Interviewer: What is the target, and where does the binder sit?

Designer: It is a 4-oxalocrotonate tautomerase family protein from Betaproteobacteria. An 85-residue minibinder lays a helix against a target helix and pairs a strand with the target's first strand. All structures and binding outcomes here come from computation, not experiment.

Interviewer: The target sequence is MPIVKVEMLAGRDAETKQRIATEITETLARHAGSDPAHVYVMFNDVAHADWAVGGRFFTPPPPPVLAD

The starting binder is SNLTLAERIEKYRRIAELVMPEFFEILRRHGILPPARLELDFVPPSPIYRQRARGVYDENDNFIGVEVLSEEVFPRPAGAADDDQ

Predicted starting complex, target first:
Amino acid sequence: MPIVKVEMLAGRDAETKQRIATEITETLARHAGSDPAHVYVMFNDVAHADWAVGGRFFTPPPPPVLAD
Amino acid sequence: SNLTLAERIEKYRRIAELVMPEFFEILRRHGILPPARLELDFVPPSPIYRQRARGVYDENDNFIGVEVLSEEVFPRPAGAADDDQ
Repeated sequence: MPIVKVEMLAGRDAETKQRIATEITETLARHAGSDPAHVYVMFNDVAHADWAVGGRFFTPPPPPVLAD
Repeated sequence: SNLTLAERIEKYRRIAELVMPEFFEILRRHGILPPARLELDFVPPSPIYRQRARGVYDENDNFIGVEVLSEEVFPRPAGAADDDQ
């Protein structure tokens, strides 16, 4: 039973996470012969203000500009 | 399975070598770039094999490789010390 944990900066929506989880599951099915029903994919979103590298935090992207 | 413990760990390591690059390419295609990290566990049957890795990217955010950060087996093999600093 493979378990994949993705640690990443926050901001991705549920649809994107679903696509990633599906593609990861299919990759394990192809290469490891894993049963897709028993591949676990977990996301650990980390806020930009909580993740520093070299003593500097990441800058969140600006909010999207709303269109009409 | 008739695999020994050592043979199972080596099988999992080889699978990790095959899938980790593809996982980071999946992340890149969906806009997920550094500092993203992956942890891959093979849980059943015990013991657990765990690999932690990060993607390596060039200055243009092209994926160029995988850096393995750690490999762990749980429970630890008999006689292993648990006093790392």

What does E59A+P75L do, at two loop positions with no steady target contact?

Designer: It brings a predicted gain and becomes the best design so far. Neither new residue engages the target, so contacts don't explain it.

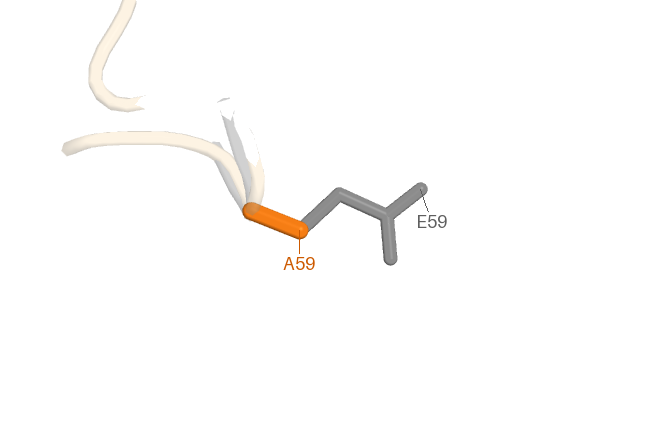
E59A, with the old side chain gray and the new orange; target residues, blue elsewhere, are too distant to draw. Here and below, any dashes link polar atoms that lie close in one sampled model; a bond that most other predictions lack is treated as absent in the text.

Interviewer: Building on that, F23L+G31D+I32R? The binder's helical F23 touches target V4, I24, T27 and L28. In the following loop, G31's backbone hydrogen-bonds to target R12, and I32 meets target M8 and R12.

Designer: Computed binding drops sharply. L23 keeps the same partners and D31 forms a salt bridge with target R12, but R32 loses its contacts. Charge may suit that spot poorly, though no mutation is isolated.

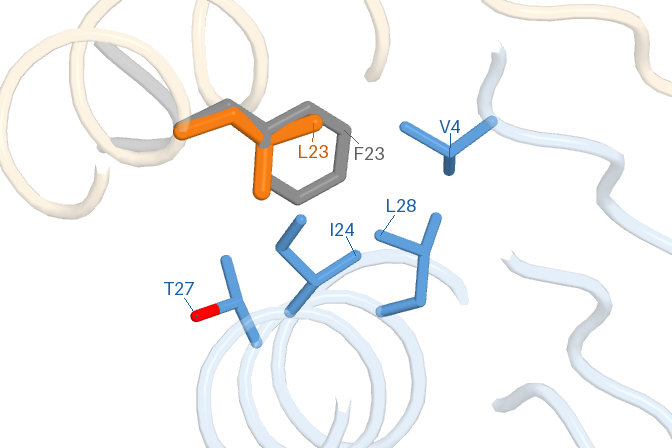
F23L beside target V4, I24, T27 and L28.

Interviewer: And I26T+R50V? Helical I26 touches target I20, E23 and I24; strand residue R50 has no steady partner.

Designer: A predicted loss. T26 no longer reaches target I24, and smaller, polar threonine probably covers this greasy patch less well.

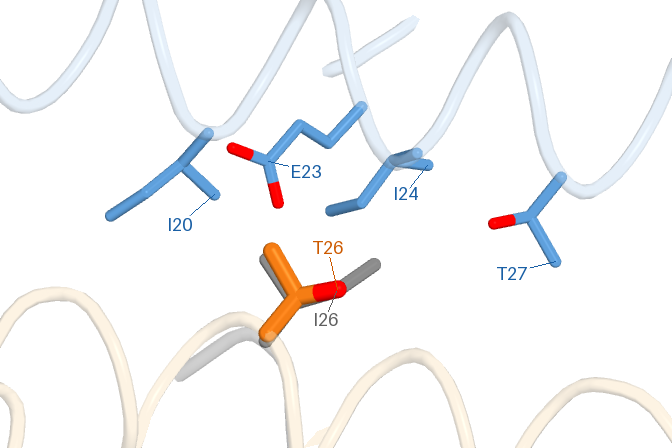
I26T with target I20, E23, I24 and T27.

Interviewer: What about F23L+F42Y? F23 has its largely hydrophobic patch, and strand residue F42 touches target P2.

Designer: Computed binding goes down. Both keep their partners, while binder V43 loses packing against target M1. Leucine may fill the patch less fully, but either mutation could be responsible.

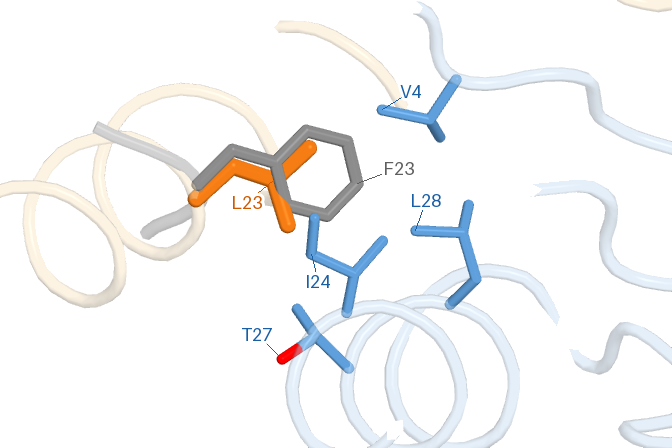
F23L among target V4, I24, T27 and L28.

Interviewer: Take E22D+L40E. Helical E22 touches target T27, hydrogen-bonds to its H31 and salt-bridges its R30; strand residue L40 grazes target I3 and V4.

Designer: The predicted loss is large, and the mutant cannot be placed reliably. I suspect the charge at 40, beside hydrophobic residues, though shortening E22 could contribute.

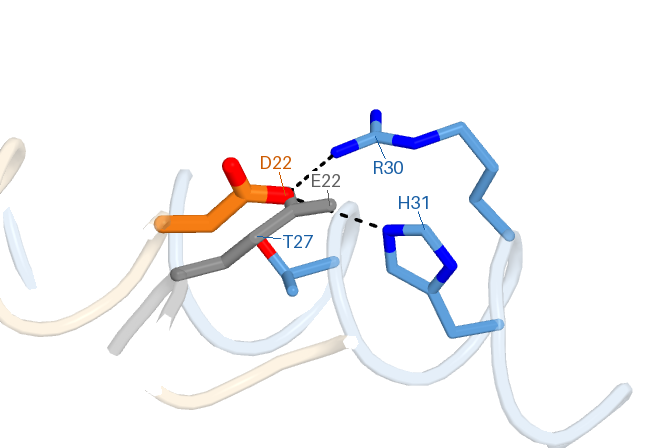
E22D near target T27, R30 and H31.

Interviewer: How about P35H+E39P? Loop residue P35 rests against target L9, W51 and F58, and E39 pairs its backbone with target K5.

Designer: Computed binding falls steeply. The pose shifts: H35 keeps only target F58, P39 meets target E7 and W51, and binder D41 pairs with target K5 instead of I3. Proline lacks an amide hydrogen, which likely disrupts the strand pairing.

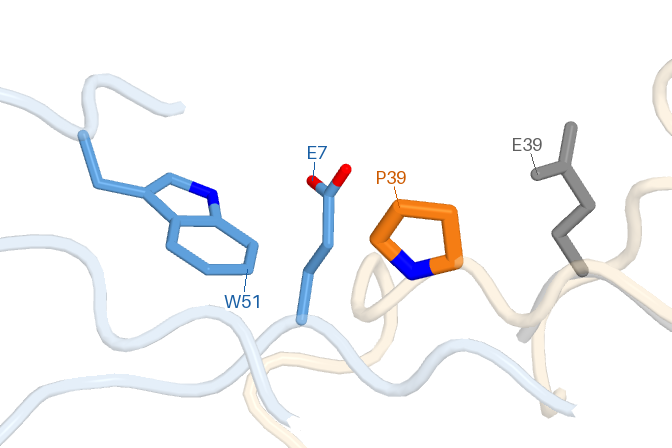
E39P by target E7 and W51, with the old binder laid onto the new pose.

Interviewer: And E22K+E39Q+F63L? E22 bonds to target R30 and H31, E39 pairs with target K5, and loop residue F63 has no steady contact.

Designer: Computed binding goes up, making this the best design so far, so all three carry forward. K22 loses those bonds but still touches target T27 and H31. Q39 keeps its pairing and also lies against target K5. The salt bridge seems dispensable, but the credit can't be divided.

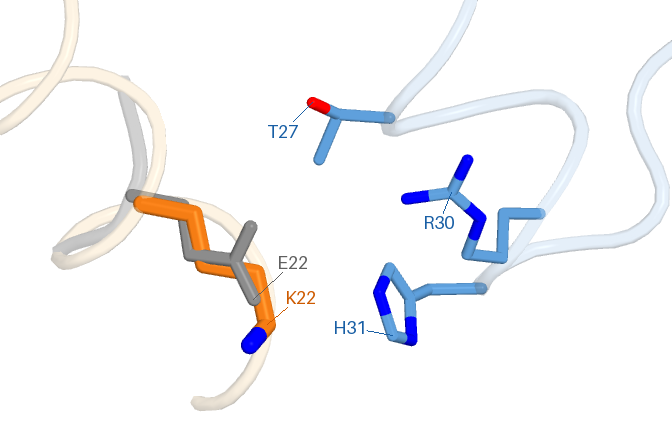
E22K facing target T27, R30 and H31.

Interviewer: What of I26A+R37T+D41P? I26 covers target I20, E23 and I24, while R37 and D41 pair backbones with target E7 and I3.

Designer: A large predicted loss, leaving no trustworthy binding arrangement. Proline probably breaks the strand pairing while alanine removes hydrophobic bulk from the helix.

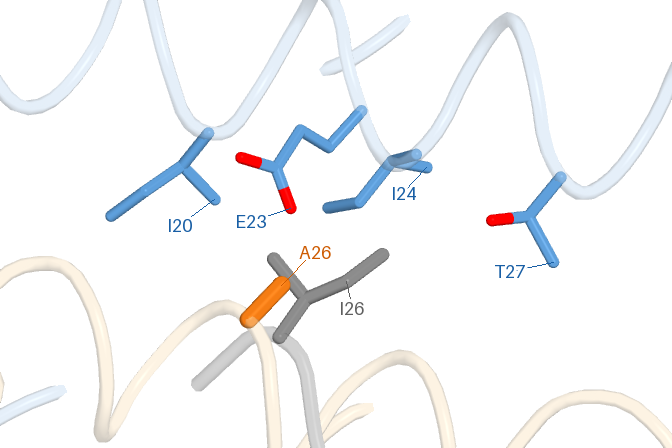
I26A with target I20, E23, I24 and T27.

Interviewer: Then F23I+Q39E? F23 spans target V4, I24, T27 and L28; Q39 lies along target K5.

Designer: Computed binding plunges. I23 retains only target I24, while E39 adds a salt bridge to target K5. Earlier designs accommodate E39, so the shorter, branched isoleucine is the likelier cause.

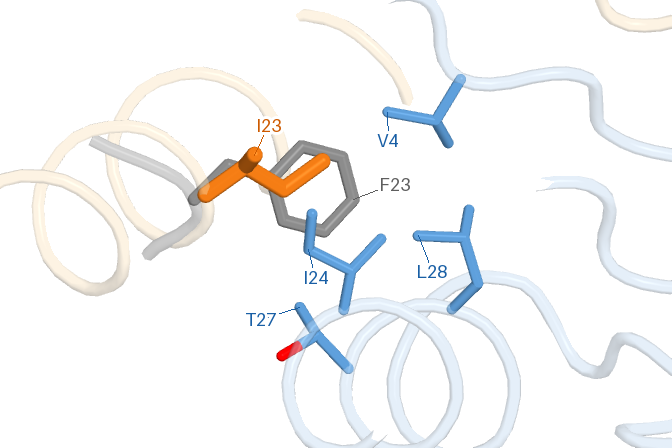
F23I beside target V4, I24, T27 and L28.

Interviewer: And I15L+L18I+F23Y, all on the helix? I15 touches target A32, L18 target H31, and F23 that same patch.

Designer: Predicted binding is about the same, so they aren't kept. L15 and I18 hold their partners. Y23 touches target V4, I24 and T27 and hydrogen-bonds to that I24's backbone. Given the leucine and isoleucine mutants, an aromatic ring appears to matter.

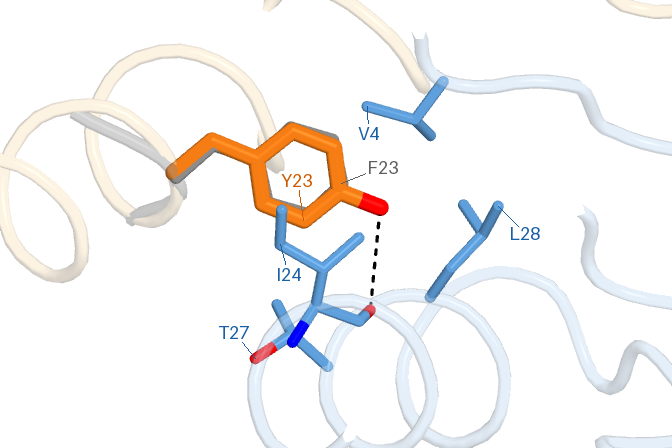
F23Y among target V4, I24, T27 and L28.

Interviewer: What about P34S+P44G, replacing loop prolines without steady target contacts?

Designer: That gives a predicted gain, and both join the best design so far. Neither engages the target, but binder F42 now reaches target L28. Looser loops flanking the strand may help it settle.

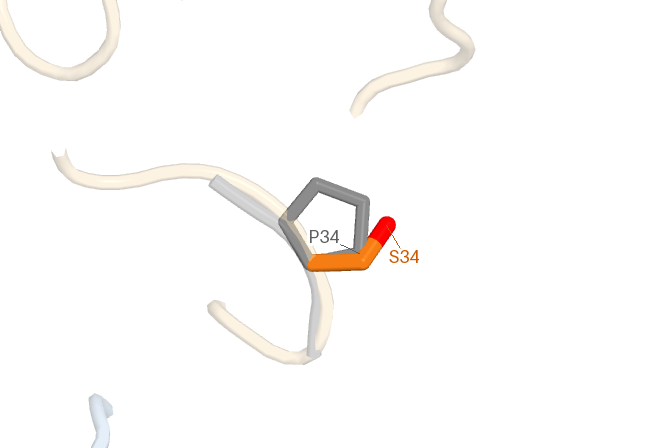
P34S, with no target residue close enough to draw.

Interviewer: How does Q39D+F42W fare? Q39 pairs with target K5, and F42 touches target P2 and L28.

Designer: Computed binding declines. Those contacts all persist, and D39 also leans against target K5, so contacts offer no explanation. Aspartate's poor fit to strands or tryptophan's bulk might matter.

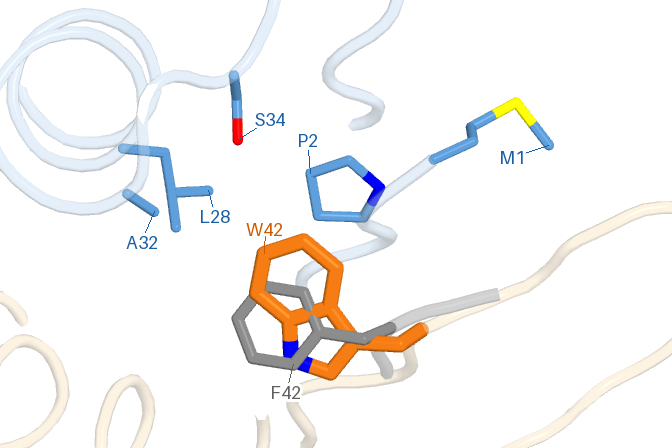
F42W near target M1, P2 and L28.

Interviewer: And L38R+L40K? On the strand, L38 touches target V6, and L40 brushes target I3 and V4.

Designer: A large predicted loss, with no dependable placement. Both mutants with a charge at 40 behave this way, suggesting this strand face should stay nonpolar, though neither isolates that position.

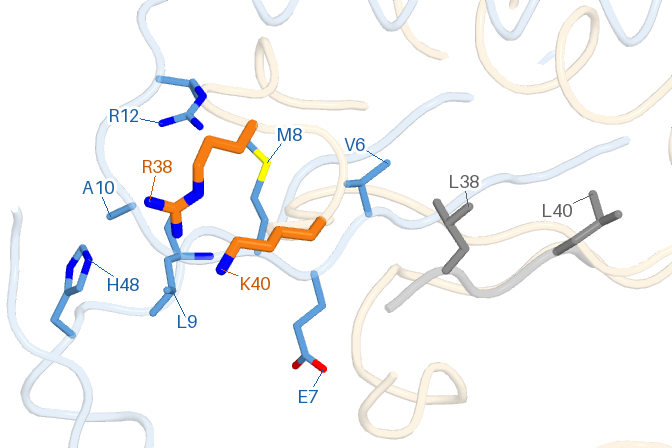
L38R+L40K laid onto the earlier design's pose, near target V6, E7 and M8.

Interviewer: What about R29H+F42Y? Helical R29 salt-bridges target E23, and F42 meets target P2 and L28.

Designer: Computed binding holds level, and neither is kept. H29 loses the bridge and Y42 retains only target P2. Both seem tolerated, which points toward leucine in the earlier F23L+F42Y loss.

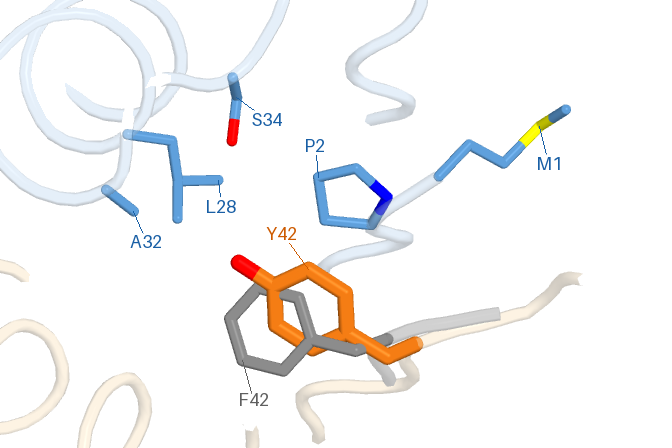
F42Y beside target M1, P2 and L28.

Interviewer: Consider P35A+L38Q+F42I. P35 touches target L9, W51 and F58; L38, target V6; and F42, target P2 and L28.

Designer: The result is a predicted loss. A35 gives up target W51, while Q38 and I42 only skim the surface. Thinner hydrophobic packing at any of these places could explain it.

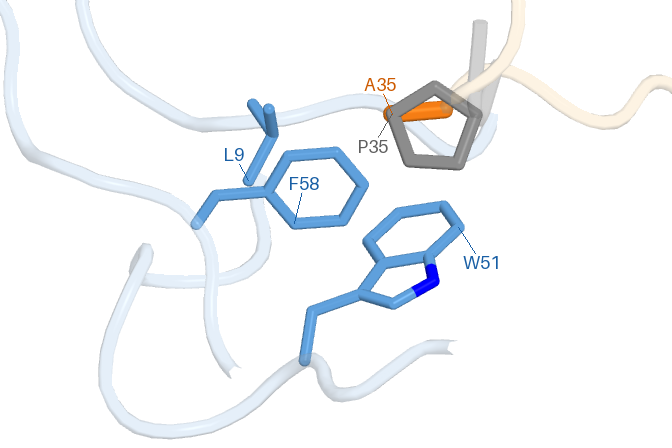
P35A with target L9, W51 and F58.

Interviewer: And I15A+R29Y+V43W? I15 touches target A32, R29 bridges to target E23, and strand residue V43 contacts target M1 and I3, pairing backbones with M1.

Designer: There is little predicted change, so none carries forward. A15 hardly reaches target A32 and Y29 loses the bridge, while W43 preserves valine's contacts. These positions look permissive.

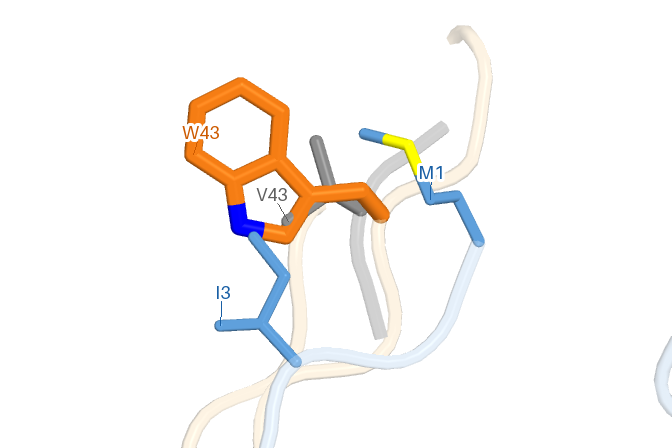
V43W against target M1 and I3.

Interviewer: What does I26F+R37I do? I26 touches target I20, E23 and I24, and R37 pairs with target E7.

Designer: Computed binding is essentially unchanged, and neither is adopted. F26 trades target I20 for T27, and I37 keeps its pairing and adds target W51. Binder F23 loses target V4, so gains and losses may cancel.

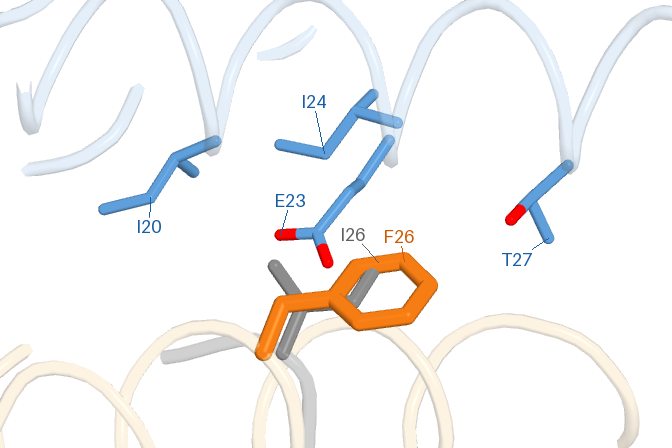
I26F by target I20, E23, I24 and T27.

Interviewer: Which design is best overall?

Designer: The one carrying E22K+P34S+E39Q+P44G+E59A+F63L+P75L, a large predicted gain over the start with a confidently modelled interface.

Its sequence is SNLTLAERIEKYRRIAELVMPKFFEILRRHGILSPARLQLDFVGPSPIYRQRARGVYDANDNLIGVEVLSEEVFLRPAGAADDDQ

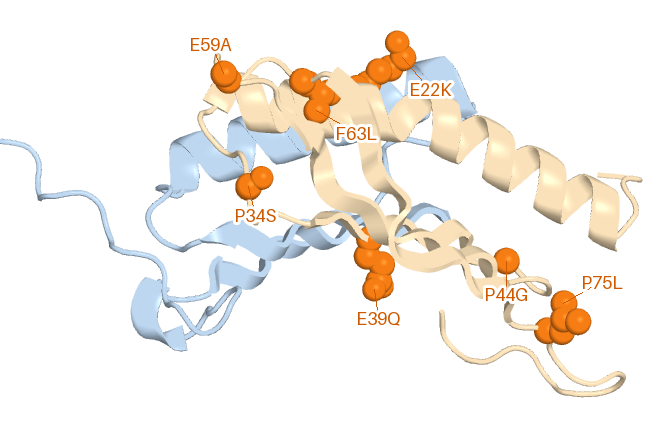
The final complex, target pale blue and binder pale orange, with side chains that differ from the start as orange spheres.

Interviewer: So what does this target want from a binder?

Designer: Since the mutations come in groups, the lessons are inferences. The predictions favor a binder helix with an aromatic ring at 23 and a sizeable hydrophobe at 26, then a loop retaining I32 and P35. They favor a strand paired through the backbones of 37, 39, 41 and 43, with leucines at 38 and 40 and phenylalanine or tyrosine at 42, perhaps with flexible loops on either side. Salt bridges from binder positions 22 and 29 appear optional. Avoid proline in the pairing strand, charges at 32, 38 and 40, and smaller side chains at 23 and 26.